The target is a HEPN AbiU2-like domain-containing protein from Bacteroidota.

Target sequence: MAKSRHFLISNFLSGFGAAHNLLANAIESNTSFTEQVCLSATLIDGLLRLSLVMQQQLDTRKGVVDPILLFQSKRQKKFLSERIIYRRATENRIITKAIEKKLNLLHNKRNIIIHRYLISDIKTKDVILISRQYIRIYLLIKERHRGIHDKLIEQNIGMAKHFIVNPSDEQIQEHIMKKHL

Starting antibody Fv, with VH and VL each numbered sequentially: VH: DVQLQESGPSLVKPSQTLSLTCSVTGDSINSGLWSWIRKFPGNRLEYMGYVNNKNYTYYNPSLKSRISITRDTSKNQYYLDLNSVTTEDTATYYCANRGKGYWGQGTLVTVSA VL: DIVLTQSPATLSVTPGNSVSLSCRASQSVYDDLHWYQQKSHESPRLLIKFANKLESGIPSRFSGSGSGTDFTLSINSVETEDFGMYFCQQTPGSLRTFGGGTKLEIK

This is the structural model for those sequences.
Amino acid sequence: MAKSRHFLISNFLSGFGAAHNLLANAIESNTSFTEQVCLSATLIDGLLRLSLVMQQQLDTRKGVVDPILLFQSKRQKKFLSERIIYRRATENRIITKAIEKKLNLLHNKRNIIIHRYLISDIKTKDVILISRQYIRIYLLIKERHRGIHDKLIEQNIGMAKHFIVNPSDEQIQEHIMKKHL
Amino acid sequence: DVQLQESGPSLVKPSQTLSLTCSVTGDSINSGLWSWIRKFPGNRLEYMGYVNNKNYTYYNPSLKSRISITRDTSKNQYYLDLNSVTTEDTATYYCANRGKGYWGQGTLVTVSA
Amino acid sequence: DIVLTQSPATLSVTPGNSVSLSCRASQSVYDDLHWYQQKSHESPRLLIKFANKLESGIPSRFSGSGSGTDFTLSINSVETEDFGMYFCQQTPGSLRTFGGGTKLEIK
Repeated sequence: MAKSRHFLISNFLSGFGAAHNLLANAIESNTSFTEQVCLSATLIDGLLRLSLVMQQQLDTRKGVVDPILLFQSKRQKKFLSERIIYRRATENRIITKAIEKKLNLLHNKRNIIIHRYLISDIKTKDVILISRQYIRIYLLIKERHRGIHDKLIEQNIGMAKHFIVNPSDEQIQEHIMKKHL
Repeated sequence: DVQLQESGPSLVKPSQTLSLTCSVTGDSINSGLWSWIRKFPGNRLEYMGYVNNKNYTYYNPSLKSRISITRDTSKNQYYLDLNSVTTEDTATYYCANRGKGYWGQGTLVTVSA
Repeated sequence: DIVLTQSPATLSVTPGNSVSLSCRASQSVYDDLHWYQQKSHESPRLLIKFANKLESGIPSRFSGSGSGTDFTLSINSVETEDFGMYFCQQTPGSLRTFGGGTKLEIK
């Protein structure tokens, strides 16, 4: 059975909110730069996936949620990698080609940090720089995502009809934090 | 036929709060984005912010500490409060719905001692 | 922040001639660029949305082109009713900024 639209959205937003608050805490503390890299990469992927759902709703004027964008079960063999998401985001004019290129380069460095840090030439200062580059791009995508969400609200279609949910909205983030803490 | 109409004081003293009302007829504020925009002397337009159909707001960062946009759906009205005004806040204030292209006529507010 | 630069600031034209107004963005705004007209003592009126889509009720002598950072509003055979201010507006995010405007005036 396919997961319901409400489950797909609710499950995704709960996880997104938690990850966003962890990143915000790490940034404020000016520590845990490896965590900042991982959370930023995860949040970027999430925002692009949600933006793709919203853009599809804008294009079709229907409230469809493609489950492959927001959920992966244990039995599901087909899934969309982060790099495929970057490419699709460019194709749908959510990000520019220049941002896609930067994300692919950062993805390479994130993989080295996670899997090969001790056997690489990456230094602590490099992780700090990579985290700052990731956060800069995250903030750009956050603003772009909010703009796409605003268009849904203006046109009263899809997710805007049933839920007012923008995971990058500070007001919504505060509500999610109270619920998880 | 949709109409937006601004109302409020035309003269406000420095350090006071500028409060304006947008009355909407012919459409409901229960959907869409309801904005405030101002035009300074010299024809410069500034987007101030919006309130949406679920009471979430977006404010121009240059105004974020001073601005509040609220609504009352029972009266089909939404409001602008701009705190701690100075003479630099003298402008014509418009309410508008971006998605539907409707603007009010605008109201000139002068901030002067 | 995205800055929109409109040029020229003032454009004098004899009715019947055609003109082009420029709007340049400091970074990509995709197709999320709109054109407004404001005549003296009137509220702004939407002319073109999403770079090149003519708003209902706007004369066909108005057209828009461009994408990304470089946008043009064209008026073919300017009429006397067209004189006034023209503004571009960008909307890819929530902050919706306007250009400084171009004043179209009679020569």

All structures and effects here come from computation, and none has been confirmed by experiment.

The first step changes VL Gly93 to Arg in CDR-L3, where the glycine only grazes target Glu143 and Gly147. Predicted binding is reduced. The arginine lies against Glu143 without forming a salt bridge, and neighboring VL Pro92 loses its backbone hydrogen bond to target Arg144. A long side chain probably disturbs the loop's fit.

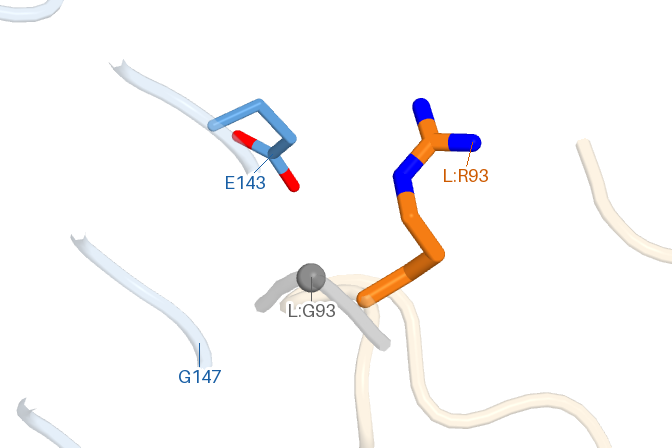
VL Gly93 to Arg near target Glu143 and Gly147, with the old residue gray, the new one orange and the target's residues blue. These views use one predicted model apiece and draw its polar contacts as dashes; the text follows the consensus of the predictions, so the two can differ.

Next comes VH Tyr58 to Asp, replacing a CDR-H2 ring that rests on target Arg146. The predicted effect is strongly negative, and no reliable bound arrangement emerges. Asp might seem a natural partner for arginine, but target Glu143 is also nearby and may repel it.

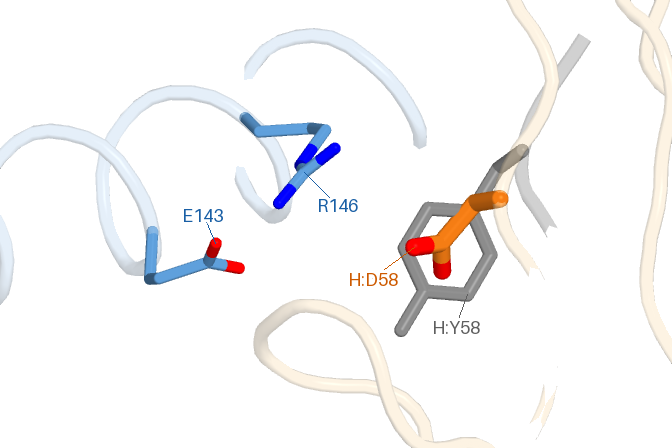
VH Tyr58 to Asp, with target Glu143 and Arg146.

VH Leu33, in CDR-H1, nestles against target Asp150, Ile153 and Glu154. Swapping it to Trp sharply reduces predicted binding. The complex can no longer be modelled with confidence, plausibly because the rigid indole is too large for this spot.

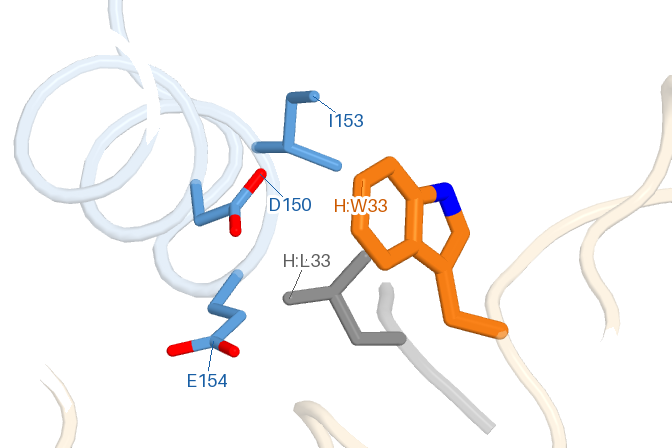
VH Leu33 to Trp, with target Asp150, Ile153 and Glu154.

Next door, VH Gly32 to Glu adds an acid where glycine just brushes target Ile153 and Glu154. The predicted effect is negative. The glutamate gains no real contact, while VL Tyr30 slips off target Ile94 and Ile95. Placing a negative charge near Glu154 is a likely cause.

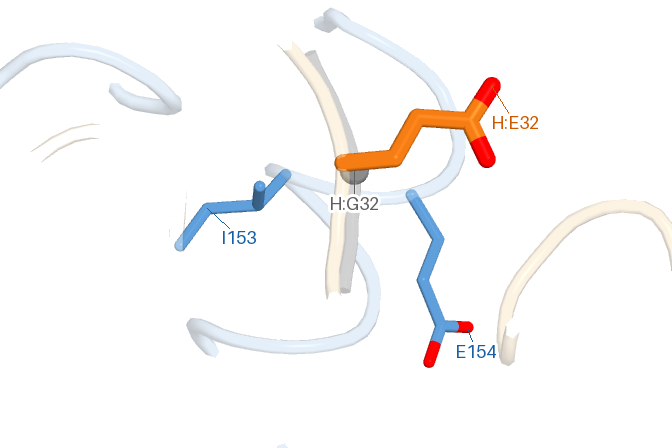
VH Gly32 to Glu, with target Ile153 and Glu154.

In CDR-H2, VH Asn52 hardly reaches target Ile153 and Ile164, and this step swaps it to Leu. Predicted binding is improved. Leucine settles against target Ile153 and Phe163, nonpolar surfaces that should suit it better than an amide. VH Tyr50 also gains a hydrogen bond to target Arg146, and VH Tyr56 now leans on target Arg146 and His149. VH Leu52 joins the parent sequence.

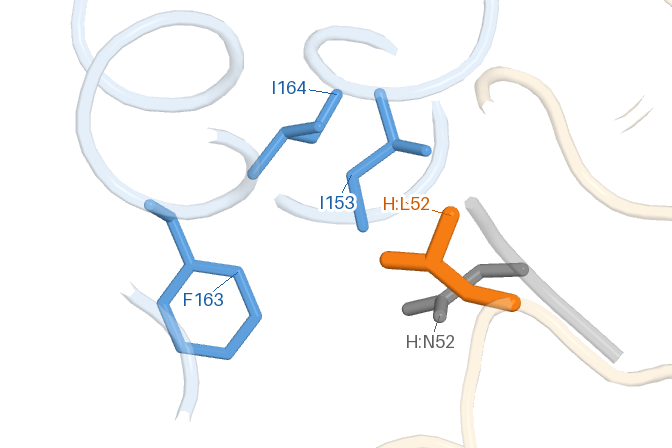
VH Asn52 to Leu, with target Ile153, Phe163 and Ile164.

VH Leu33 to Gln puts an amide in place of the leucine lying on target Asp150, Ile153 and Glu154. Predicted binding is greatly reduced, with no trustworthy model of the complex. Glutamine is not much larger than leucine, so the position seems to need nonpolar character as well as the right size.

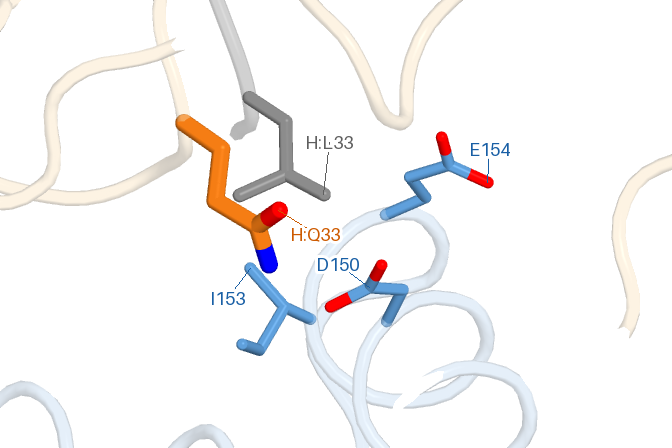
VH Leu33 to Gln laid onto the parent's pose, with target Asp150, Ile153 and Glu154.

The next swap is VL Thr91 to Asp, at a CDR-L3 position with no consistent target contact. Here the predicted effect is positive. The aspartate forms a salt bridge and a backbone hydrogen bond with target Lys151, which apparently outweigh its closeness to the like-charged target Glu154. VL Asp91 is carried forward.

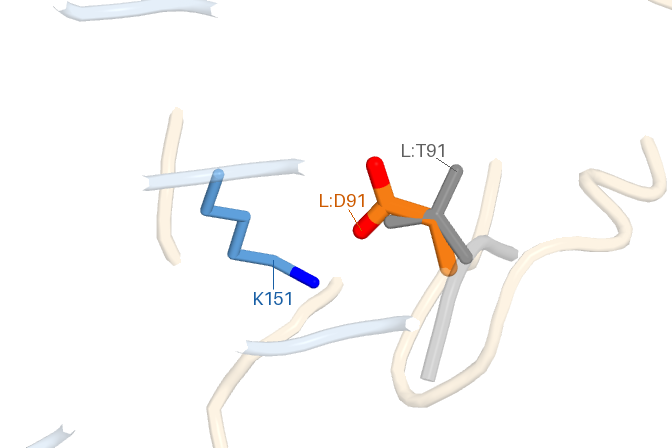
VL Thr91 to Asp, with target Lys151.

VL Phe50 to Thr removes a CDR-L2 ring that lies along target Lys151. Predicted binding is essentially unchanged, and the parent sequence keeps Phe. Threonine makes no lasting contact, so the ring probably adds little while VL Asp32 and VL Asp91 hold the lysine.

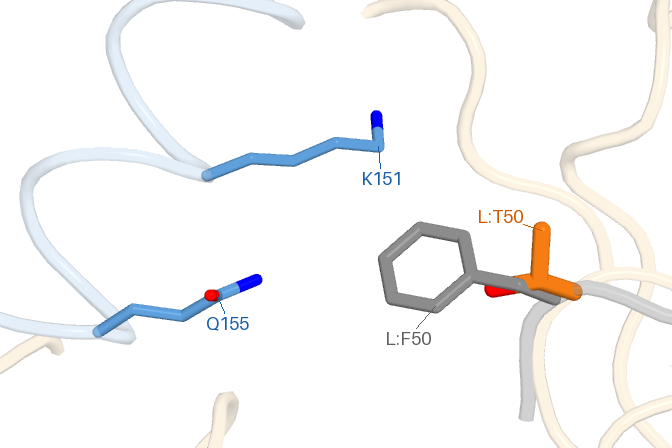
VL Phe50 to Thr, with target Lys151 and Gln155.

Three CDR-L1 swaps arrive together: VL Val29 to Ile, VL Tyr30 to Phe and VL Asp31 to Gln. The valine has no steady contact. The tyrosine covers target Arg93, Ile94, Ile95, Thr96 and Arg144 and hydrogen bonds to the Ile94 backbone, while the aspartate forms a salt bridge with Arg93.

Predicted binding is improved, and all three enter the parent sequence. VL Phe30 covers the same patch without the hydrogen bond, VL Gln31 lies against Arg93 and hydrogen bonds to it, and VL Ile29 still makes no contact. The lost hydroxyl and charge seem dispensable, but no single swap can be credited.

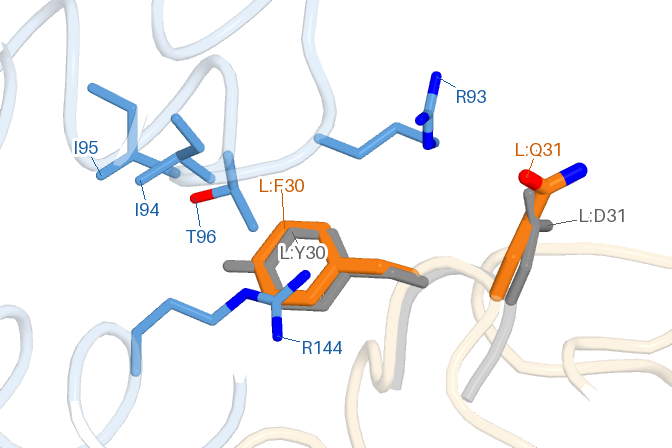
VL Tyr30 to Phe and VL Asp31 to Gln, with target Arg93, Ile94, Ile95, Thr96 and Arg144.

VL Pro92 to Ala alters a residue whose backbone hydrogen bonds to target Arg144. The predicted effect is neutral, so Pro stays. Alanine makes the same bond, as you might expect of a contact that uses only main-chain atoms.

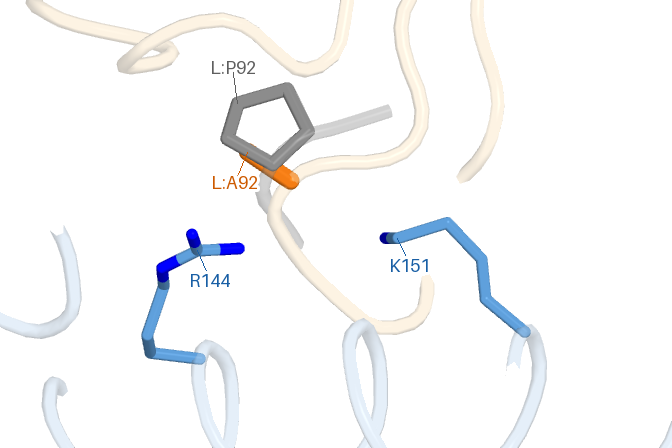
VL Pro92 to Ala, with target Arg144 and Lys151.

Another step combines VH Gly32 to Trp, VH Leu33 to Met and VH Tyr58 to Thr. In the parent sequence, the glycine skims target Ile153, the leucine contacts target Asp150, Ile153 and Glu154, and the tyrosine now only grazes target Arg146. Predicted binding stays about the same, and none is kept.

The tryptophan reaches target Glu154 and Asn156, and the methionine retains Asp150 and Ile153. The threonine hydrogen bonds to Arg146 while VH Tyr50 loses its own bond there. Gains and losses may cancel, but flexible, nonpolar Met looks tolerable at VH 33.

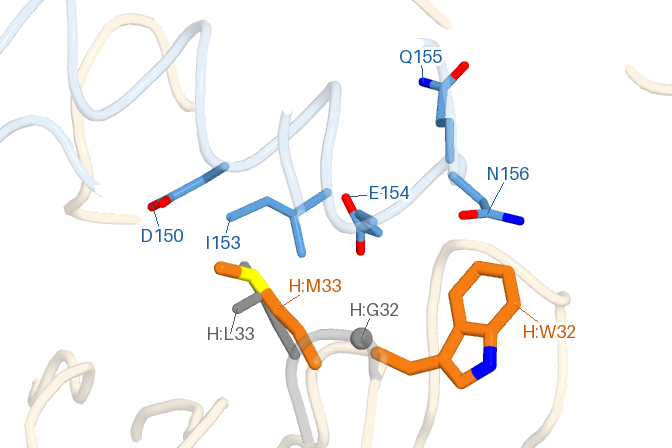
VH Leu33 to Met and VH Gly32 to Trp, with target Asp150, Ile153, Glu154, Gln155 and Asn156.

Now VH Leu33 to Asp is combined with VH Tyr56 to Gln and VL Asp91 to Leu. The leucine sits on target Asp150, Ile153 and Glu154, and the aspartate holds target Lys151. The tyrosine spans target Arg146, His149 and Ile153 and hydrogen bonds to Asp150. The predicted effect is heavily negative, leaving no dependable pose. Putting an acid among acids, removing a ring and breaking a salt bridge could each contribute.

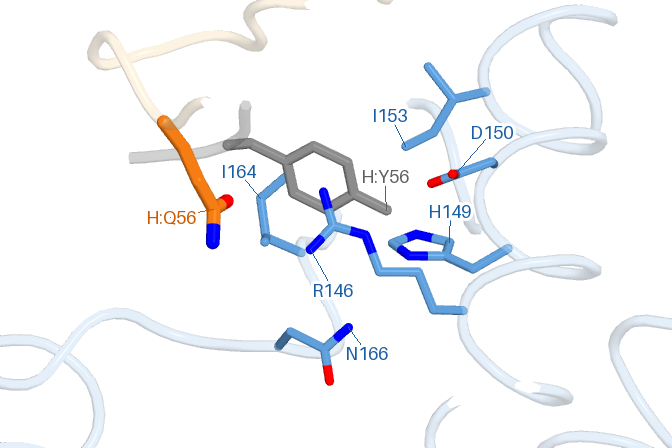
VH Tyr56 to Gln laid onto the parent's pose, with target Arg146, His149, Asp150, Ile153, Ile164 and Asn166.

The following step makes the swaps VH Gly32 to Asp, VH Tyr56 to Leu and VL Gly93 to Pro. The VH glycine lightly touches target Ile153, and the VL glycine target Glu143 and Gly147, while the tyrosine has the broad contacts just described. Predicted binding is severely reduced, and the binder's placement becomes uncertain. The causes cannot be separated, though leucine cannot hydrogen bond to target Asp150 and both glycine positions have already proved sensitive.

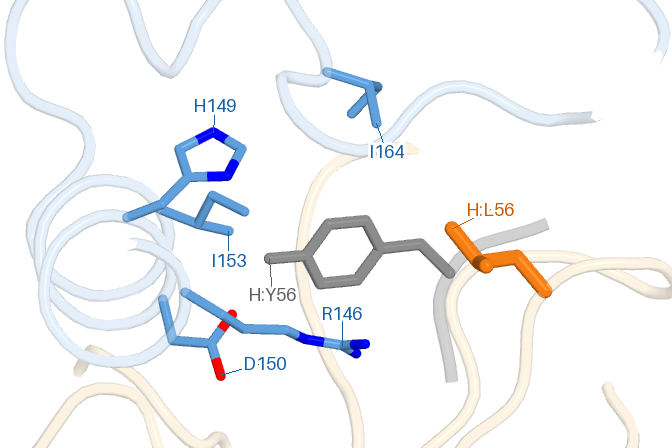
VH Tyr56 to Leu laid onto the parent's pose, with target Arg146, His149, Asp150, Ile153 and Ile164.

VL Phe30 to Ile replaces the ring that stretches from the target's Arg93 to Thr96 loop across to Arg144. This reduces predicted binding by a wide margin. Isoleucine keeps the loop contacts but misses Arg144, and several VL contacts with target Lys151 disappear. An aromatic ring, which can stack against arginine, is probably needed to bridge loop and helix.

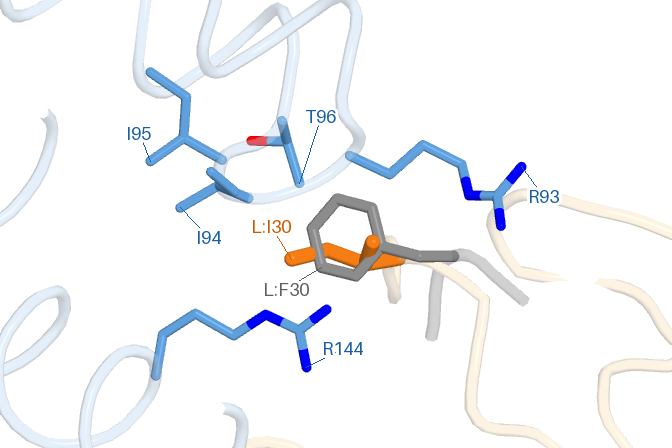
VL Phe30 to Ile, with target Arg93, Ile94, Ile95, Thr96 and Arg144.

Nearby, VL Ser28 to Met lengthens a side chain that scarcely meets target Thr96. Predicted binding is about unchanged, and Ser remains. Methionine does rest on Thr96, but this seemingly peripheral contact appears to be worth little.

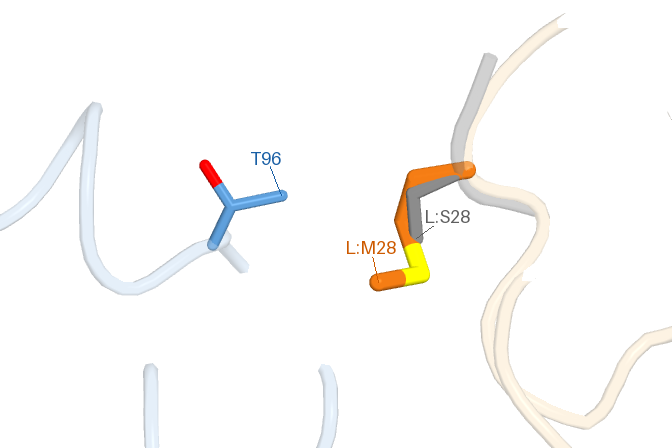
VL Ser28 to Met, with target Thr96.

VH Gly32 to Leu is then tried with VH Asn55 to Gln and VL Phe50 to Leu. The glycine brushes target Ile153, the asparagine has no regular partner, and the phenylalanine contacts target Leu58 and Lys151. The predicted effect is negligible, so the parent sequence stands. VH Leu32 reaches target Glu154 and Asn156, VH Gln55 grazes target Gln171, and VL Leu50 keeps the ring's contacts. These positions seem to tolerate such changes without rewarding them.

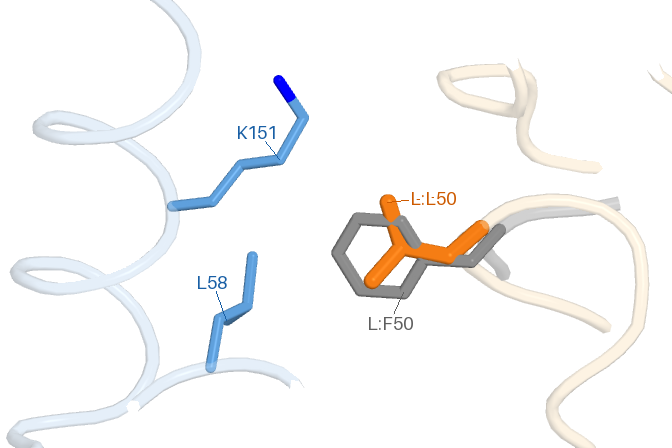
VL Phe50 to Leu, with target Leu58 and Lys151.

The best design overall carries VH Leu52 and VL Ile29, Phe30, Gln31 and Asp91. Its predicted binding is much improved over the start, and its interface is modelled with confidence.

Final sequence: VH: DVQLQESGPSLVKPSQTLSLTCSVTGDSINSGLWSWIRKFPGNRLEYMGYVLNKNYTYYNPSLKSRISITRDTSKNQYYLDLNSVTTEDTATYYCANRGKGYWGQGTLVTVSA VL: DIVLTQSPATLSVTPGNSVSLSCRASQSIFQDLHWYQQKSHESPRLLIKFANKLESGIPSRFSGSGSGTDFTLSINSVETEDFGMYFCQQDPGSLRTFGGGTKLEIK

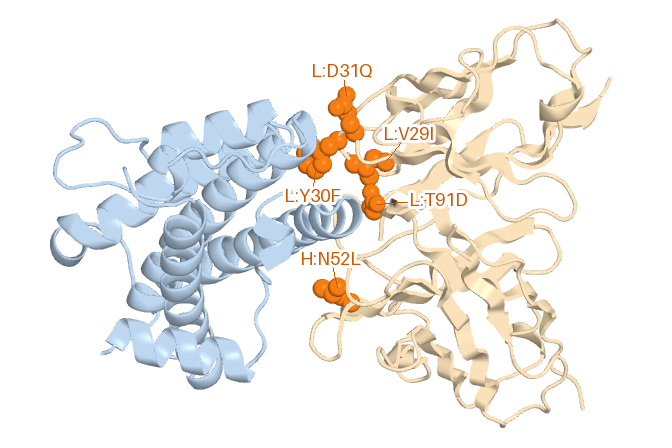
The whole final complex, with the target pale blue, the binder pale orange and side chains that differ from the start as orange spheres.

Against this target, the predictions favor a binder that grips the helix from Glu143 to Glu154 and the neighboring Arg93 to Thr96 loop. Target Ile153 suits medium-sized nonpolar side chains, namely Leu at VH 33 and VH 52. VL 30 wants an aromatic ring reaching from the loop to target Arg144. VH Tyr50 and VH Tyr56 engage target Arg146 and Asp150 and look worth keeping, though neither is tested alone.

The favored charges are complementary, with VL Asp32 facing target Arg144 and Lys151, VL Asp91 facing Lys151, and VH Arg98 and VL Arg96 facing target Glu154. VL 28, 50 and 92 allow some freedom. The predictions argue against acids at VH 32 or 58, very bulky or polar residues at VH 33, Arg in place of VL Gly93, and losing the ring at VL 30.